# Side chain by side chain: a nanobody against a DUF2442 protein

Our starting design is a 118-residue nanobody, modelled against a DUF2442 domain-containing protein from Pseudomonadota. Every structure here, like every effect on binding, comes from computation rather than experiment.

Target: MKLRQFEQQQNYIFGLTFANGEFIETDLTPLIKDHVNATELASARIDQDWGCLEFKDGAVDIEPDTLYKWAKSHISPPH

Starting nanobody: QVKLEESGGGLVQAGGSLRLSCAASGRTSILLKMGWFRQTPGKERELVAAIYLETGYTHYADSVKGRFTISRDNAKSTVYLQMNSLKPEDTAVYYCAARHRETGEDYWGPGTQVTVSS

Predicted starting complex, target first:
Amino acid sequence: MKLRQFEQQQNYIFGLTFANGEFIETDLTPLIKDHVNATELASARIDQDWGCLEFKDGAVDIEPDTLYKWAKSHISPPH
Amino acid sequence: QVKLEESGGGLVQAGGSLRLSCAASGRTSILLKMGWFRQTPGKERELVAAIYLETGYTHYADSVKGRFTISRDNAKSTVYLQMNSLKPEDTAVYYCAARHRETGEDYWGPGTQVTVSS
């Protein structure tokens, strides 16, 4: 599954839109907190070739399949 | 500062195997990860496999899982793609790629043709 776009909702809560049209809000804290602090979250981007969600100019990334499986299992409610 | 050069492409019958190599030269200590992409005419380039050079962590496209294996030889600054159980749908130009650890810049090889005949 590929990631189409993302939006940082609040801190580590991200809204993710996948290539199948699904929009899922999820908490990324367990995946990246040890490597990405709160101010570094603003560096988030989607890599156009590798397809990962990445932070810190590519030093930290999440594979799109891992991200989709996580999102489907950890849907975050609206605040 | 980094140059990538693929080898090992060619013509193979369906069900056969082929091993691609990608040698990196120059400042290879700055690389975060390396991988293989493929492209057929009229389609977008797709990621096939990636390997993180310090940890050895690997990622595969769903279409190649269980058939392809990416590996590394850090002493030679080389990554390999072992392609088994090849299908005609695997026919493409295969590109090696690498990512700069600090800047996120990507380096690309010139590509090698893989043709799988039925």

Numbering runs sequentially along each chain, without an antibody scheme. The nanobody surrounds the target's loop residue W50 with K33, F37, L47, A50, A97 and D106. Salt bridges link its K33, R45 and R99 to acidic target side chains.

Each mutant is built on the best design so far, the incumbent, and compared with it. All swaps are in the nanobody.

## 1. R99D+E102K

Q: In CDR3, R99 forms salt bridges with the target's D47 and E54, while E102 grazes its D57. Is R99D+E102K predicted to weaken the interaction?

A: Yes, it weakens, and no reliable pose emerges. An aspartate facing acidic partners probably turns attraction into repulsion.

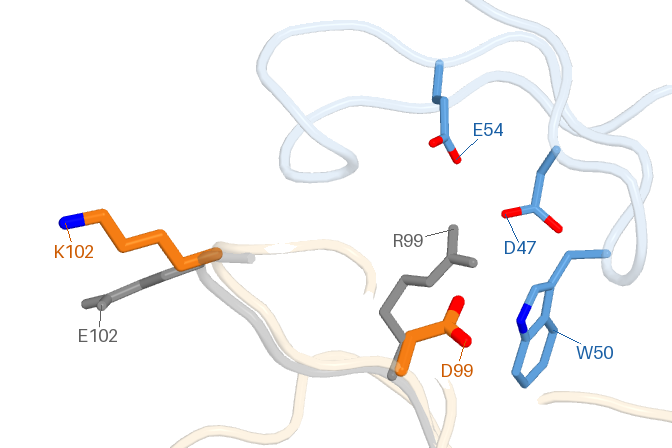
R99D+E102K overlaid on the earlier pose near target D47, W50 and E54, with old side chains gray, new ones orange and target residues blue. In every panel, a dashed line is a polar contact in that particular model; the discussion ignores those that don't recur across predictions.

## 2. G35V+R99Q

Q: G35, in CDR1, just brushes target W50, and R99 pairs with target D47 and E54. Can G35V+R99Q be expected to benefit engagement?

A: No, it is predicted to be detrimental, leaving the pose uncertain. Glutamine cannot form salt bridges, and valine may crowd the tryptophan.

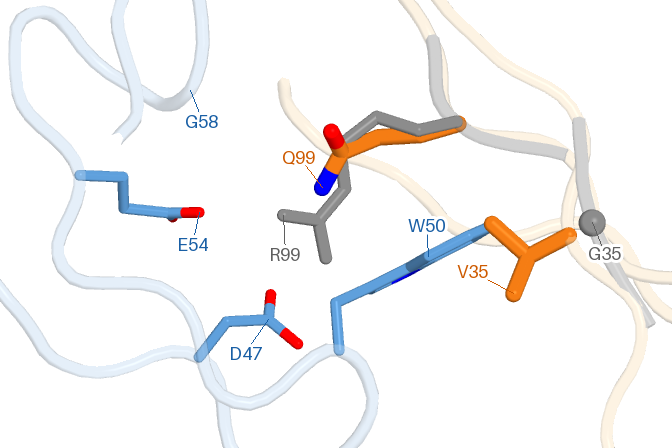
G35V+R99Q overlaid on the earlier pose near target D47, W50, E54 and G58.

## 3. A97N+G104K

Q: In CDR3, A97 rests against target W50 and G104 skims target D57. Does A97N+G104K disrupt the modelled association?

A: Yes, and the nanobody finds no dependable placement. Polar asparagine may suit the tryptophan's ring poorly, or the loop may need glycine's flexibility.

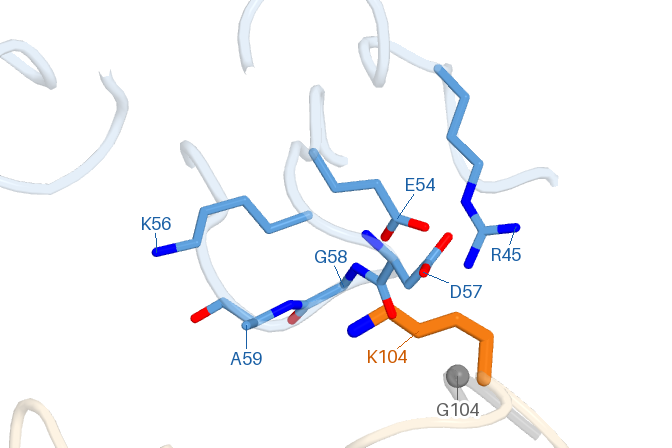
G104K overlaid on the earlier pose near target R45, E54 and K56 through A59.

## 4. A97L+G104Y

Q: Take the same positions, A97 against target W50 and G104 near target D57. Would A97L+G104Y be predicted to bind better or worse than the incumbent?

A: Worse, with no trustworthy pose. Both polar and greasy pairs lose, so size could be the problem at either site.

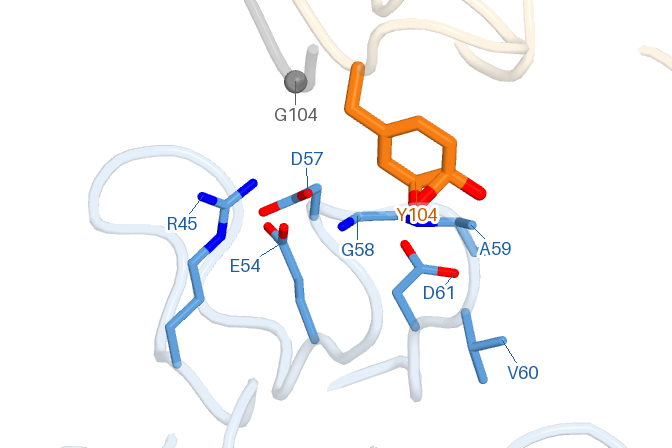
G104Y near target R45, E54 and D57 through D61.

## 5. G35S+R99T

Q: G35 lies at the edge of target W50, and R99 bridges target D47 and E54. Does G35S+R99T make the nanobody stick better in the model?

A: No, predicted binding is worse and the pose is unresolved. Serine adds little bulk, but threonine lacks arginine's charge and reach, a plausible cause.

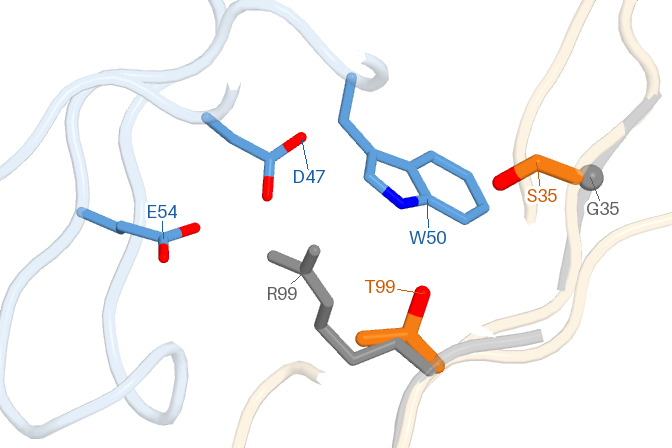
G35S+R99T overlaid on the earlier pose near target D47, W50 and E54.

## 6. A98N+T103M

Q: In CDR3, A98 hardly meets target W50, and T103 grazes the target's R45 and D57. Is A98N+T103M a stronger or weaker predicted binder?

A: Weaker, without a convincing pose. Such faint original contacts do not explain the loss.

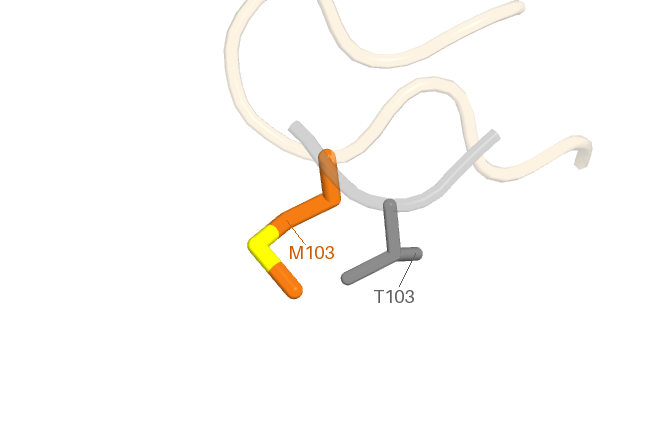
T103M, with no target residue close enough to draw.

## 7. G35S+R99K

Q: G35 borders target W50, while R99 offers its charge to target D47 and E54. Is G35S+R99K expected to weaken the interaction?

A: Yes, and the predicted pose is unreliable. Lysine keeps the charge, so either arginine's broad, forked tip matters or serine is unwelcome at 35.

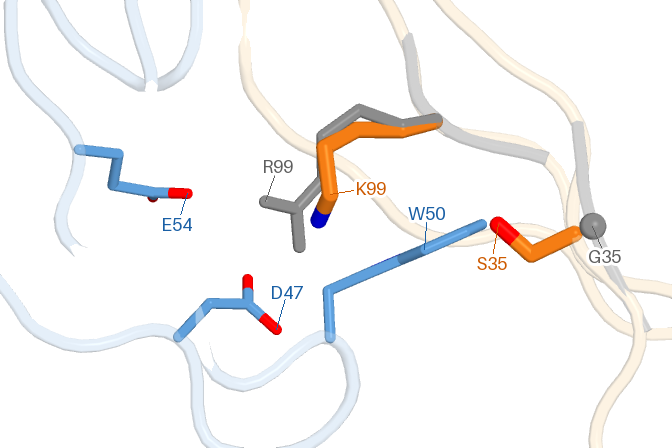
G35S+R99K overlaid on the earlier pose near target D47, W50 and E54.

## 8. Y57F+R99T

Q: Y57, in CDR2, lightly touches target E63 and T66, and R99 holds target D47 and E54. Can Y57F+R99T be regarded as beneficial for modelled engagement?

A: No, it is detrimental, with no clear placement. G35 is intact and Y57F removes only a hydroxyl, so suspicion falls on losing R99.

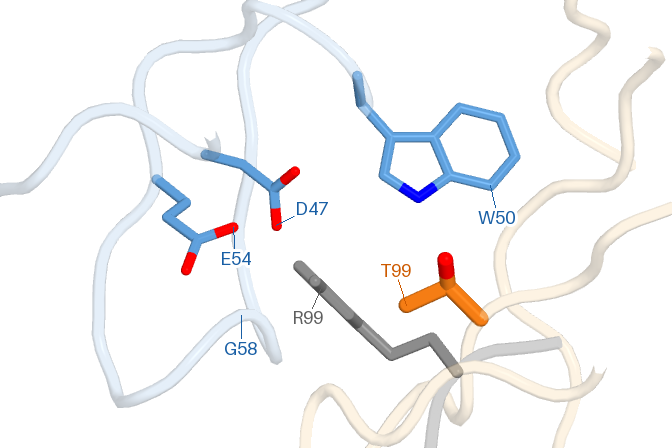
R99T near target D47, W50, E54 and G58.

## 9. G35V+R99A

Q: G35 sits beside target W50, and R99 reaches target D47 and E54. Is G35V+R99A predicted to disrupt association?

A: Yes, association is disrupted and the pose is in doubt. Alanine cannot replace the salt bridges, though valine may share the blame.

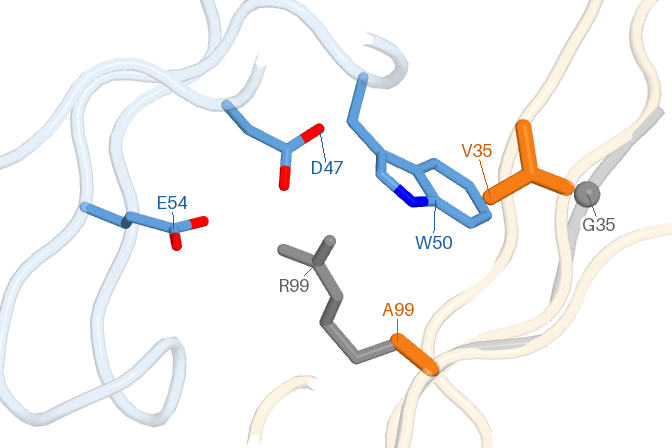
G35V+R99A overlaid on the earlier pose near target D47, W50 and E54.

## 10. L32V+G35Q

Q: In CDR1, L32 skims target G58 and G35 skims target W50. Would L32V+G35Q be expected to bind better or worse?

A: Worse, with no firm pose predicted. R99 remains, so this hints that position 35 has little spare room, although L32V could also contribute.

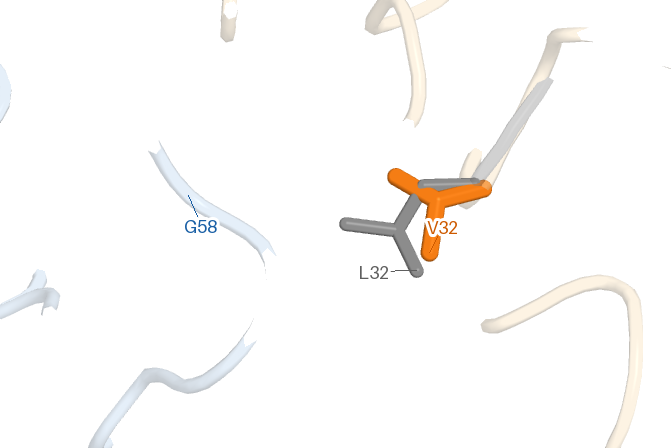
L32V overlaid on the earlier pose near target G58.

## 11. L32K+A50R

Q: L32 makes glancing contact with target G58, and the nanobody's A50, in CDR2, leans on target W50. Does L32K+A50R make it stick better in the model?

A: Yes, predicted binding improves, and this mutant becomes the incumbent. K32 hydrogen-bonds to the target's G58 backbone and forms a salt bridge with D61. R50 keeps the W50 packing and pairs with target E63, while R99 also reaches D61. Both long, positive side chains seem to suit this acidic surface.

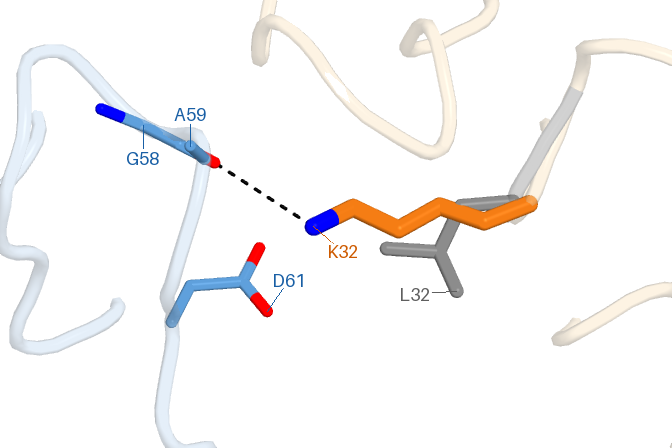
L32K near target G58, A59 and D61, with the old binder overlaid on the new pose.

## 12. R50Q+R99F

Q: Both R50 and R99 press on target W50; R50 also pairs with target E63, and R99 with D47, E54 and D61. Is R50Q+R99F a stronger or weaker predicted binder?

A: Much weaker, with no credible pose. Neutral replacements forfeit the salt bridges, which aromatic packing apparently cannot make up for.

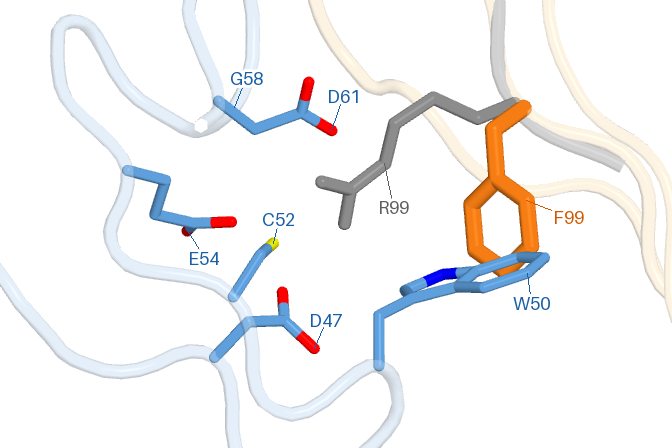
R99F overlaid on the earlier pose near target D47, W50, C52, E54, G58 and D61.

## 13. Y52R+E105K

Q: Y52, in CDR2, hydrogen-bonds to and lies against target E63, while CDR3's E105 has no lasting target contact. Does Y52R+E105K weaken the computed interaction?

A: No, it tightens greatly, and both swaps carry forward. R52 forms salt bridges with target D61 and E63, probably a better match than a neutral hydroxyl. K105 makes no lasting contact either, but reversing that charge might help at a distance.

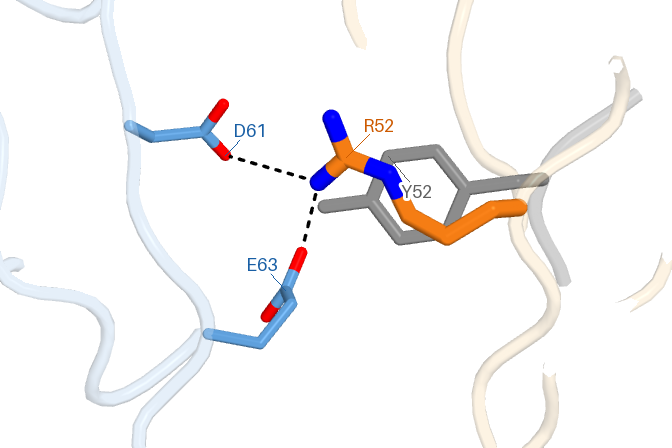
Y52R near target D61 and E63.

## 14. Y57M+H59N

Q: In CDR2, Y57 now brushes the target's helix at D65 and T66, and H59 rests on D65. Can Y57M+H59N be expected to benefit engagement?

A: Yes, it is predicted to be beneficial and becomes the incumbent. M57 and N59 touch the same residues as their predecessors, so the contacts leave the gain unexplained.

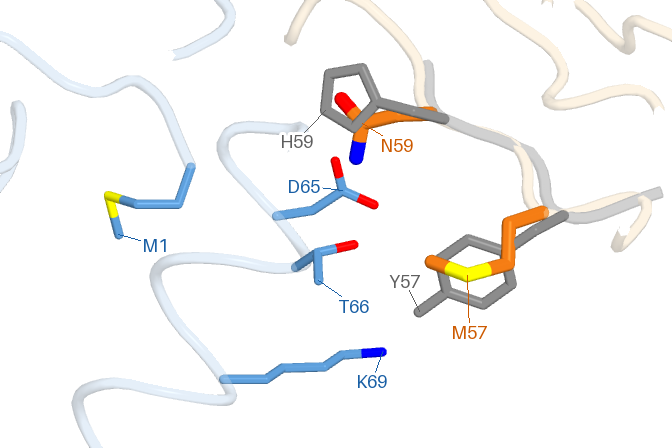
Y57M+H59N near target M1, D65, T66 and K69.

## 15. R52Y+G104L

Q: R52 bridges target D61 and E63, while G104 skirts target D57, G58 and A59. Does R52Y+G104L disrupt the modelled association?

A: Yes, severely. Y52 offers hydrogen bonds and packing in place of salt bridges, and L104 settles against the target's R45 and D57. Elsewhere, N59 shifts from target D65 to E63, R50 loses its bridge to D65, and R99 its bridge to D61. Lost charge pairing probably hurts, though leucine may also nudge the interface.

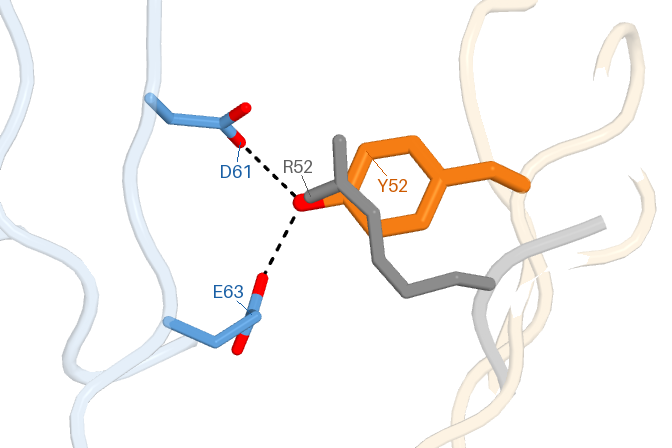
R52Y near target D61 and E63.

## 16. R50A+E102K

Q: R50 lies against target W50 and bridges E63 and D65, while E102 grazes target A59. Would R50A+E102K be predicted to bind better or worse?

A: Worse. A50 still meets target W50, as R99 now does, but position 50's salt bridges vanish. K102 only grazes A59, so the missing arginine is the likelier cause.

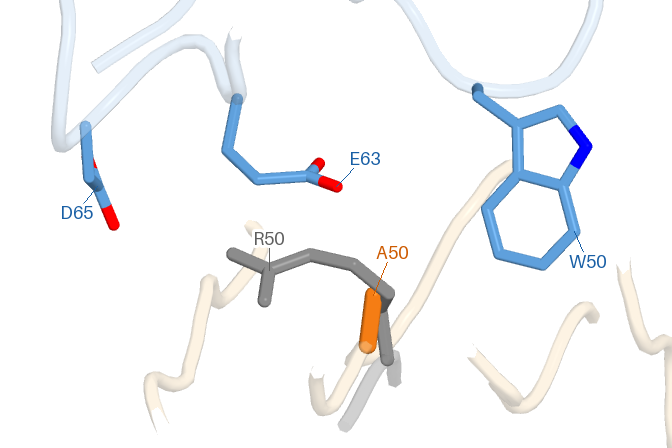
R50A near target W50, E63 and D65.

## 17. K33R+N59R

Q: K33, in CDR1, lies against target W50 and pairs with D61 and E63, while N59 rests on target D65. Does K33R+N59R make the nanobody stick better in the model?

A: No, predicted binding is far worse, and no reliable pose remains. Larger arginines may overcrowd a region already rich in positive charge, though either swap could be responsible.

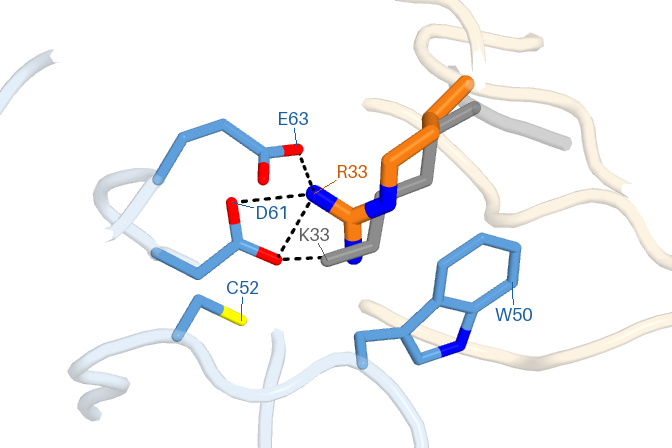
K33R overlaid on the earlier pose near target W50, C52, D61 and E63.

## The resulting design

The best design is mutant 14, carrying L32K+A50R+Y52R+Y57M+H59N+E105K. It is predicted to bind far better than the start, with a confidently modelled interface.

Final nanobody: QVKLEESGGGLVQAGGSLRLSCAASGRTSILKKMGWFRQTPGKERELVARIRLETGMTNYADSVKGRFTISRDNAKSTVYLQMNSLKPEDTAVYYCAARHRETGKDYWGPGTQVTVSS

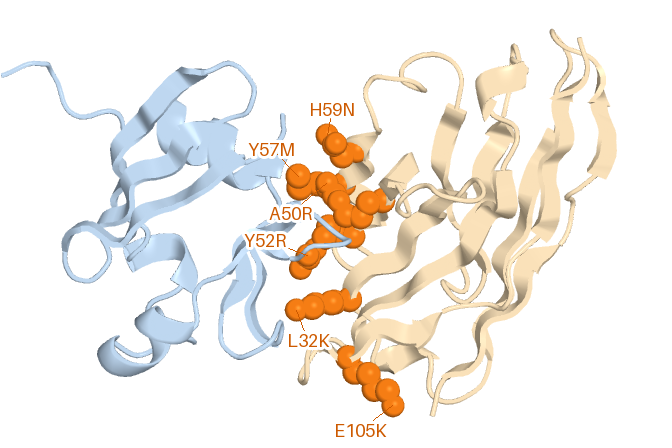
The whole final complex, with the target pale blue, the nanobody pale orange and side chains that differ from the start as orange spheres.

## What this target wants

The predictions favor a snug seat for the target's W50, flanked by well-placed positive charge. The nanobody's F37, L47 and A97 supply nonpolar packing, D106 hydrogen-bonds to the tryptophan, and framework R45 and W108 meet target D49.

For the acidic strands and nearby E63 and D65, the favored side chains are lysine at nanobody positions 32 and 33 and arginine at 50, 52 and 99. K32, K33 and R52 reach target D61; K33, R50 and R52 reach E63; R50 extends to D65; and R99 spans D47, E54 and D61. Neutral M57 and N59 are favored together beside the helix.

The models argue against replacing R99, neutralizing R50 or R52, or enlarging G35, A97 or G104. Extra charge is no guarantee, as K33R+N59R shows. Because every swap came with a partner, each single-position preference remains an inference.